# Changing a minibinder against a bacterial PIN domain-containing protein

The target is a PIN domain-containing protein from bacteria.

Target sequence: MIVLDASALLTLLYQEPGHEVVSAHFPDCCISTVNLTEVVSRFVRDGHASQPVWQKLKATSIEFVPFSVEQAILASHLLSRTQPYGLSLADRACIALALLRGAPALTADRAWSQVQVGVTICTIR

Starting binder sequence: MTLRERVKALLDELRAEGVDVTEEVARRVGEIRGKPPPPVFMADEEDLEIALAIAEEERRRVRRR

A model of the two together, with the target as the first chain:
């Protein structure tokens, strides 16, 4: 099981360098719906309609995990340990899910390698 | 191997040889099809046929050098 942030999933979907690292974790990966919002929003910004994007994502083996109140509170607790490194609310949502699942998080953002948040952080590059 | 898998593999092959055209191929397919550039994930079968043709021509160019 690995938890994807938006950058990791986008690396896979846009076939950017390192996309093989992401695909190697299939079918055992999940993503928070907060990060799903970021991914779909990127496609919308690029001109795609949101429903076709969702339908293709829905057809993958990715587990899409609703962002819960428990996750919201945990993401809030993460603020002081993540904000100095520029991690966003959405980044904290990803890490909160990883904490609850006892699973590593996968990201393309090297800034995550500097945080100590109680889960293993894997970077694609 | 599916058409999608063939396109992905050829783009990765080119990248390994130092020619990263993944984004450019999507842009050119979009221009030809009159739609937003489709990454392979979003590409329909016609997009993939065009993408394959573009990537194969690029491979021929690389092999001539």
């Amino acid at each position: 099981m690995i938890v994807l942030d938006a950058s990791a999933l986008l690396t896979l979907l846009y076939q950017e360098p390192g996309h093989e690292v992401v695909s190697a974790h299939f079918p055992d990966c999940c993503i928070s719906t907060v990060n799903l919002t970021e991914v779909v929003s990127r496609f919308v910004r690029d001109g795609h309609a949101s429903q076709p994007v969702w339908q293709k994502l829905k057809a993958t083996s990715i587990e899409f995990v609703p962002f819960s109140v428990e996750q919201a509170i945990l993401a809030s607790h993460l603020l002081s340990r993540t904000q100095p490194y520029g991690l966003s609310l959405a980044d904290r949502a990803c890490i909160a899910l990883a904490l609850l699942r006892g699973a590593p998080a996968l990201t393309a953002d090297r800034a995550w390698s500097q945080v100590q948040v109680g889960v293993t952080i894997c970077t694609i590059r | 191997m599916t058409l999608r898998e063939r396109v992905k593999a050829l783009l990765d092959e080119l990248r390994a040889e130092g020619v990263d055209v993944t984004e450019e191929v999507a842009r050119r397919v979009g221009e030809i099809r009159g739609k937003p550039p489709p990454p392979v994930f979003m590409a329909d079968e016609e997009d993939l046929e065009i993408a394959l043709a573009i990537a194969e021509e690029e491979r021929r160019r690389v092999r001539r050098r």

Every structure and binding outcome here comes from computation, not experiment.

## Candidate 1

Problem: Is T22->V, in the binder's second helix, predicted to improve or worsen binding?

Solution: It improves predicted binding, and V22 enters the working design. Both threonine and valine only graze target Y14 and Q15. Valine swaps a hydroxyl for a methyl, so a small nonpolar group may suit this spot better.

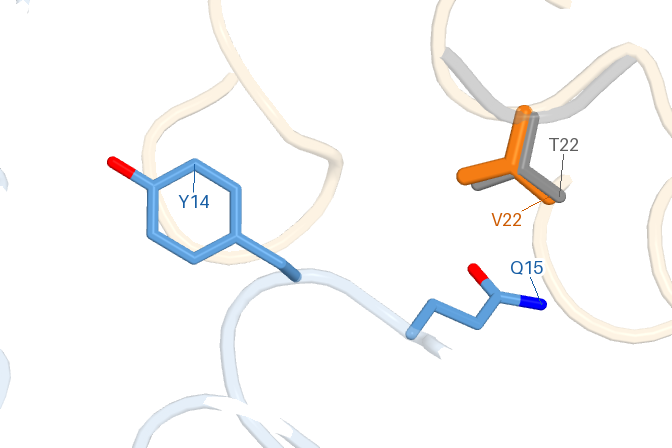
T22->V beside target Y14 and Q15, with the old side chain gray, the new one orange and target residues blue. These views use one predicted model apiece and draw its polar contacts as dashes; a bond that most other predictions lack is treated as absent in the text.

## Candidate 2

Problem: Choose one predicted label for R15->I, in the binder's first helix: beneficial, detrimental or neutral.

Solution: Strongly detrimental. Binder R15 hydrogen-bonds to the backbone of target Q15 and rests against target P17. Isoleucine's side chain cannot make that bond, which may be why no reliable bound arrangement emerges.

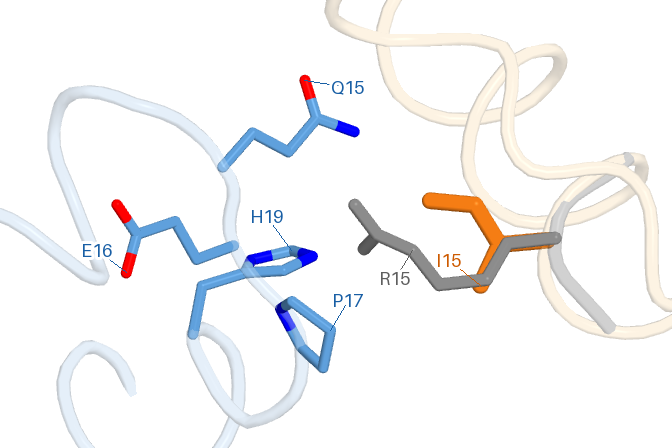
R15->I laid onto the earlier design's pose, near target Q15, E16, P17 and H19.

## Candidate 3

Problem: If I introduce R15->Q into the binder, does predicted binding go down?

Solution: Yes, it drops sharply, and the binder's placement becomes uncertain. Glutamine can donate hydrogen bonds, but it is uncharged and shorter than arginine, so it may not reach the backbone of target Q15.

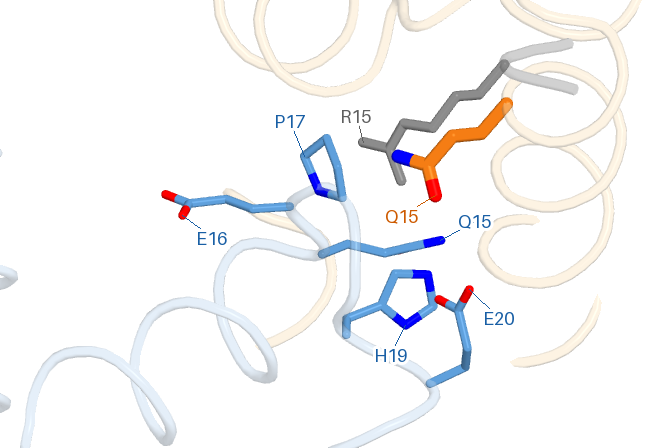
R15->Q with target Q15, E16, P17, H19 and E20.

## Candidate 4

Problem: Is the target expected to be bound less tightly after P38->I, in the binder's loop?

Solution: No, more tightly, and I38 joins V22 in the working design. Proline brushes target H48, while isoleucine makes no lasting target contact. Binder F41 gains contact with target F43, so the loop may settle differently, but the cause of the benefit is unclear.

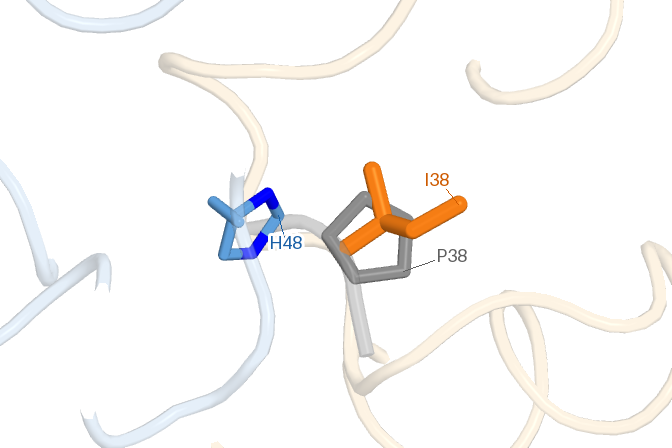
P38->I beside target H48.

## Candidate 5

Problem: Does D12->R, in the binder's first helix, improve predicted recognition of the target?

Solution: No, predicted recognition worsens greatly. Binder D12 hydrogen-bonds to target Q15 and H19, despite lying near the similarly charged target E20. Arginine might seem a better partner for E20, yet it yields no dependable complex. The aspartate's bonds probably outweigh the repulsion.

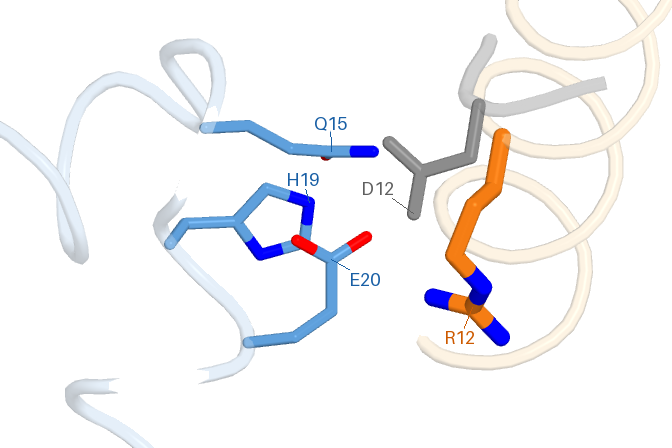
D12->R with target Q15, H19 and E20.

## Candidate 6

Problem: Can you tell me whether binder V22->N improves or worsens predicted binding?

Solution: It worsens it greatly. Where valine skims target Y14 and Q15, asparagine hydrogen-bonds to the Q15 backbone. Binder P36 also gains target H48, while binder F41 loses target F43. The new bond may not repay the cost of stripping water from a polar amide.

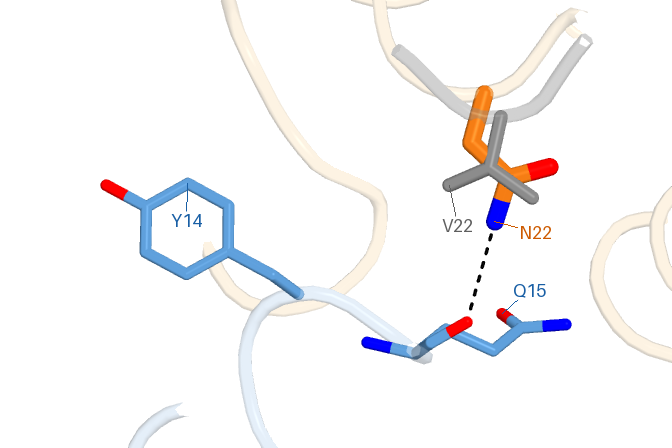
V22->N beside target Y14 and Q15.

## Candidate 7

Problem: Is M42->D, in the binder's loop, predicted to be beneficial, detrimental or neutral?

Solution: Highly detrimental. Methionine nestles among target F43, H48, P52, V53 and K56, whereas the aspartate variant cannot be placed with confidence. A short, charged side chain probably suits this largely nonpolar pocket poorly, even with K56 nearby.

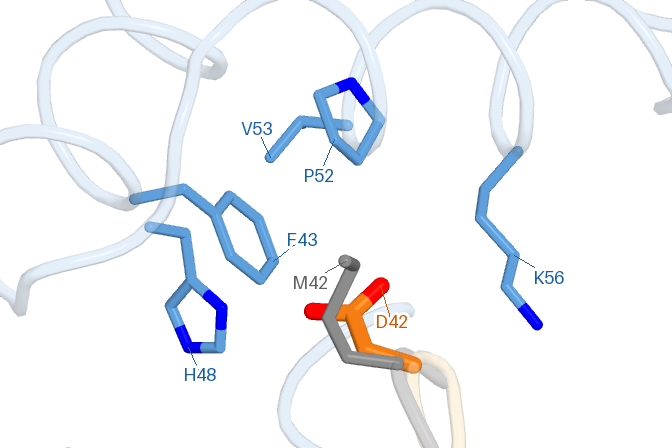
M42->D laid onto the earlier design's pose, among target F43, H48, P52, V53 and K56.

## Candidate 8

Problem: If I introduce L11->Y in the binder's first helix, does computed binding go down?

Solution: Yes, it drops steeply. Leucine hardly reaches target Q15, while tyrosine lies against it. Binder P36 gains target H48, but binder R15 loses a contact it has with target E16 in the working design. The larger ring may disturb the fit of its neighbours.

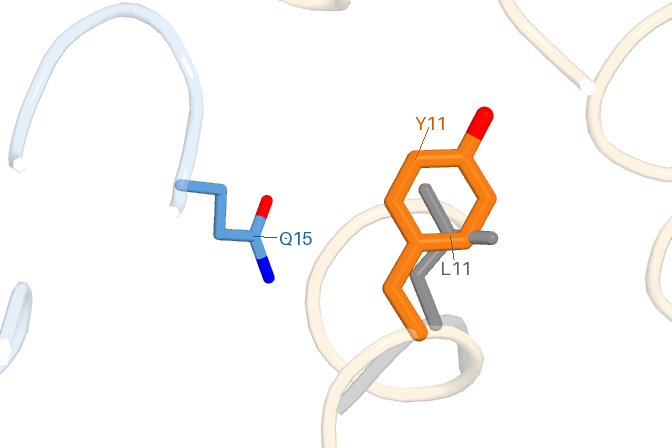
L11->Y beside target Q15.

## Candidate 9

Problem: Will modelled binding be less tight after binder M42->F?

Solution: Yes, much less tight. Phenylalanine keeps target F43, V53 and K56 and adds L13, but gives up H48 and P52. Binder F41 trades target F43 and L57 for T60, and binder P36 gains target H48. A rigid ring seems to shift the loop where flexible methionine fits.

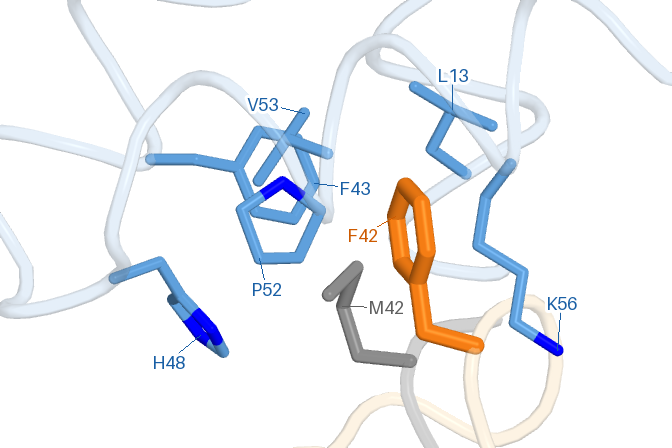
M42->F among target L13, F43, H48, P52, V53 and K56.

## Candidate 10

Problem: Does F41->I, in the binder's loop, confer better predicted recognition?

Solution: No, it becomes far worse. Binder F41 lies against target L13, F43, K56 and L57, and with isoleucine no convincing binding mode appears. The smaller, branched side chain probably cannot cover this mostly hydrophobic patch.

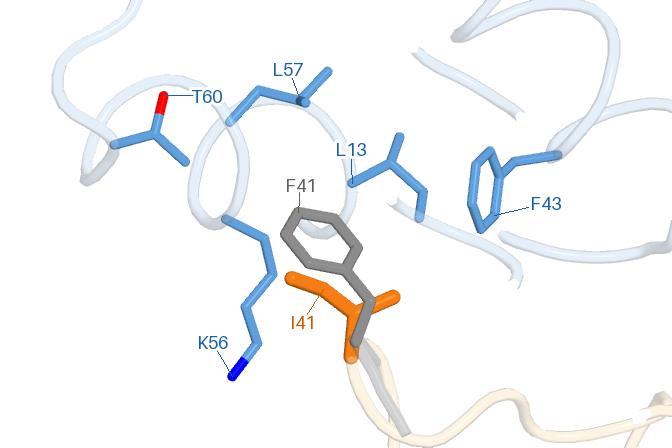
F41->I with target L13, F43, K56, L57 and T60.

## Candidate 11

Problem: Is binder M42->K expected to improve or worsen binding?

Solution: It is expected to worsen it severely, leaving the binder without a trustworthy position. Lysine is long and flexible like methionine, but it would bring a positive charge against target F43 and V53 and close to target K56, which is probably costly.

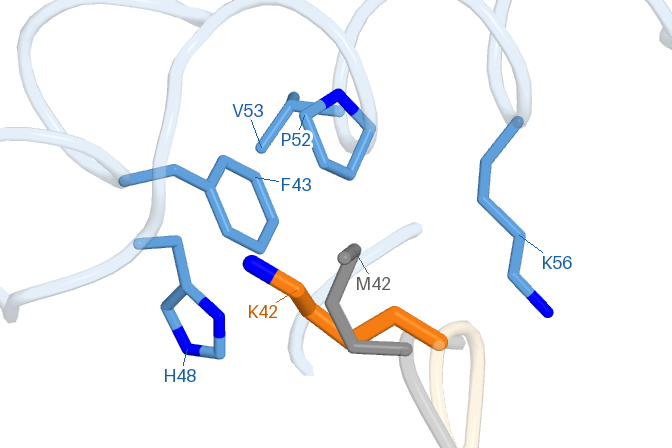
M42->K laid onto the earlier design's pose, among target F43, H48, P52, V53 and K56.

## Candidate 12

Problem: Choose one predicted label for binder F41->L: beneficial, detrimental or neutral.

Solution: Strongly detrimental. Like isoleucine, leucine gives no reliable complex. Hydrophobicity alone seems insufficient here, and the patch around target L13 and L57 may need the broad, flat face of a ring.

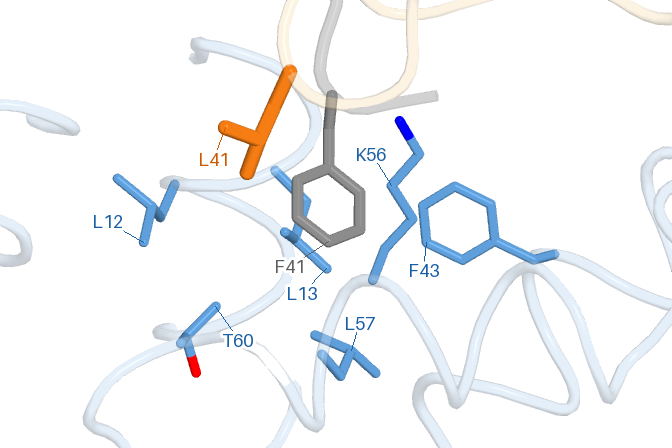
F41->L with target L12, L13, F43, K56, L57 and T60.

## Candidate 13

Problem: So if I introduce binder R15->Y, does predicted binding go down?

Solution: Yes, it falls a long way, and the bound arrangement is uncertain. Arginine bonds to the backbone of target Q15 while lying along target E16 and P17. Tyrosine's stiff ring probably cannot put a donor in the same place.

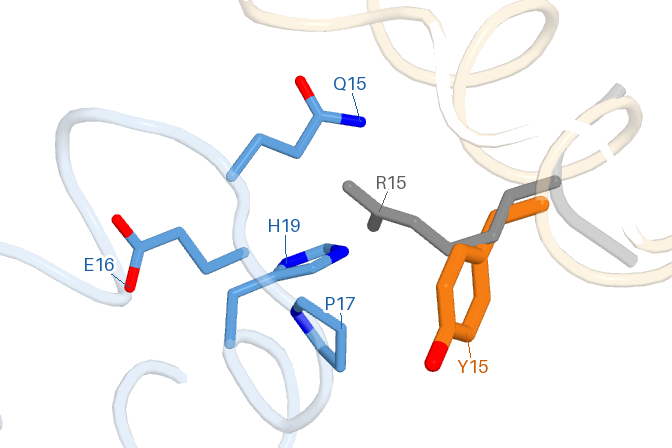
R15->Y with target Q15, E16, P17 and H19.

## Candidate 14

Problem: Is the target predicted to be held less tightly after binder D12->F?

Solution: Yes, far less tightly, with no well-defined docking. Phenylalanine removes the negative charge near target E20, but its side chain cannot hydrogen-bond to target Q15 or H19, which is likely the greater loss.

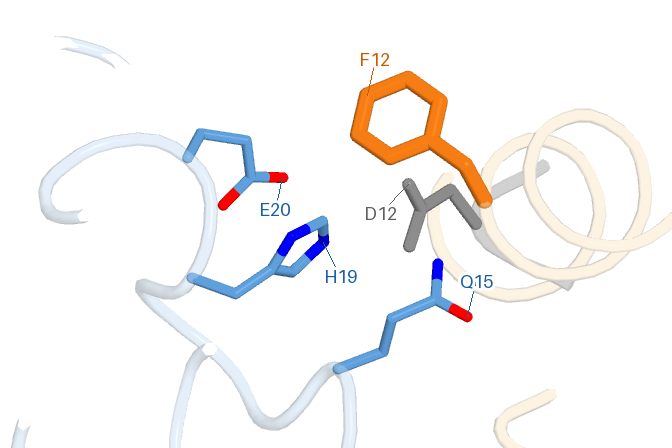
D12->F with target Q15, H19 and E20.

## Candidate 15

Problem: Does binder D12->Y confer improved recognition in the prediction?

Solution: No, predicted recognition is much poorer, and the binder's position is again unresolved. Tyrosine offers a hydroxyl, but it probably extends too far to reproduce aspartate's bonds to target Q15 and H19.

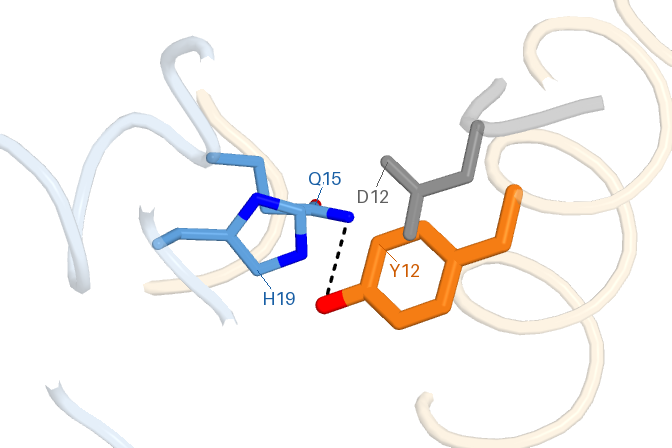
D12->Y beside target Q15 and H19.

## Candidate 16

Problem: Can you tell me whether binder V22->W improves or worsens computed binding?

Solution: It worsens it greatly. Valine sits lightly beside target Y14 and Q15, while tryptophan yields no credible complex. The large ring may not fit, since light contact need not mean spare room.

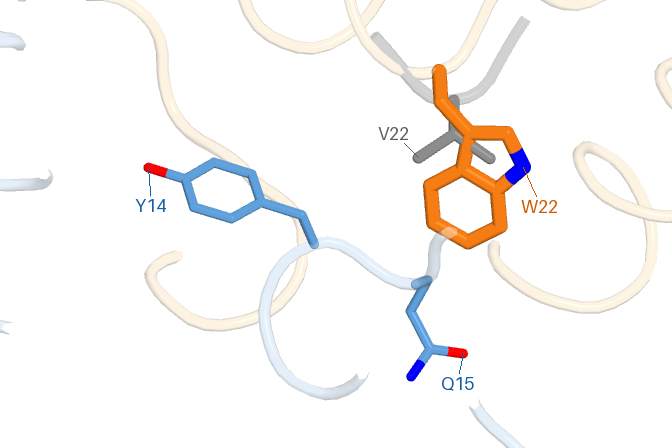
V22->W beside target Y14 and Q15.

## Candidate 17

Problem: Is E23->P, in the binder's second helix, predicted to be beneficial, detrimental or neutral?

Solution: Beneficial, so P23 joins V22 and I38 in the working design. Neither glutamate nor proline touches the target consistently, and binder F41 loses target F43, so the contacts do not explain the gain. Proline may help set the local backbone shape.

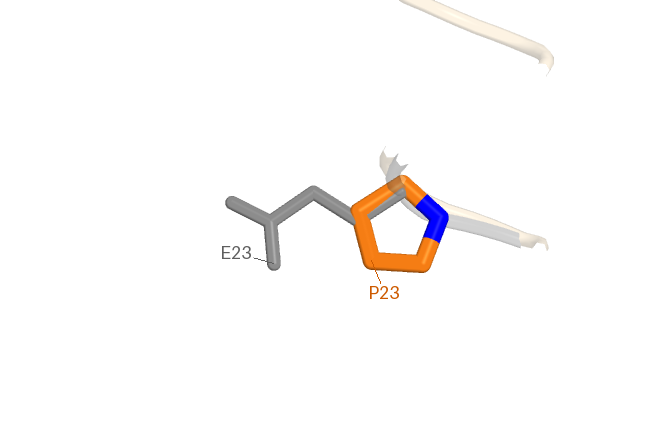
E23->P, with no target residue close enough to be drawn.

## Candidate 18

Problem: If I introduce P36->T in the binder's loop, does predicted binding go down?

Solution: Yes, it drops, and P36 stays. Proline rests on target G47. Threonine touches both G47 and H48, and binder F41 regains target F43. Losing proline's rigidity may cost more than these added contacts return.

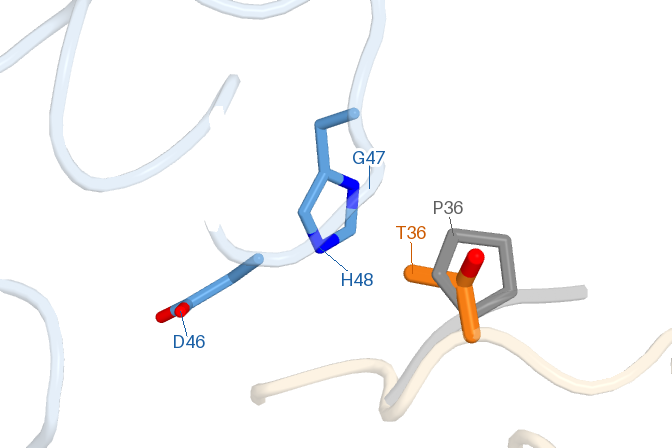
P36->T with target D46, G47 and H48.

## What this target wants from a binder

The best design carries T22->V/E23->P/P38->I. Its predicted binding is far better than the starting design's, and its interface is modelled with confidence.

Final sequence: MTLRERVKALLDELRAEGVDVVPEVARRVGEIRGKPPIPVFMADEEDLEIALAIAEEERRRVRRR

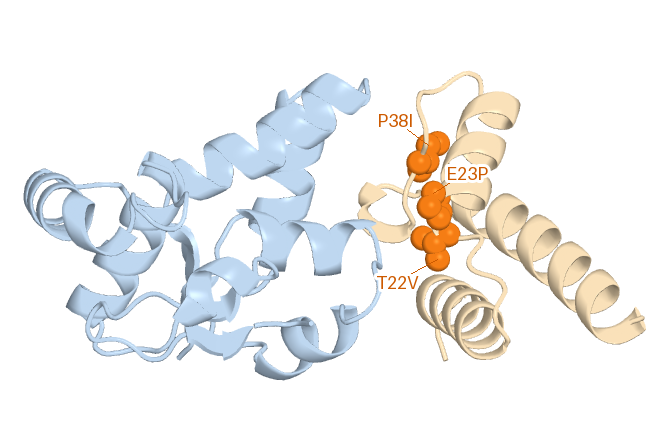
The final complex, with the target pale blue, the binder pale orange and side chains that differ from the start as orange spheres.

The predictions favor keeping two contact regions. In the binder's first helix, a short hydrogen-bond acceptor, D12, meets target Q15 and H19, and a long donor, R15, reaches the backbone of target Q15. In the binder's loop, aromatic F41 covers target L13, K56 and L57, while flexible, nonpolar M42 sits among target F43, H48, P52, V53 and K56. Binder K8, P37 and P39 also contact target Q15, H48 and Y14, respectively, though no candidate tests them.

Around these regions, the predictions favor a binder with small, nonpolar valine at 22, leucine over tyrosine at 11, proline at 23 and 36, and isoleucine at 38. They disfavor charge or a phenyl ring at 42, smaller aliphatic side chains at 41, an amide or great bulk at 22, and every tested replacement of D12 and R15. All the predicted gains come from positions with little or no target contact, and an added contact alone is a poor guide to a better design.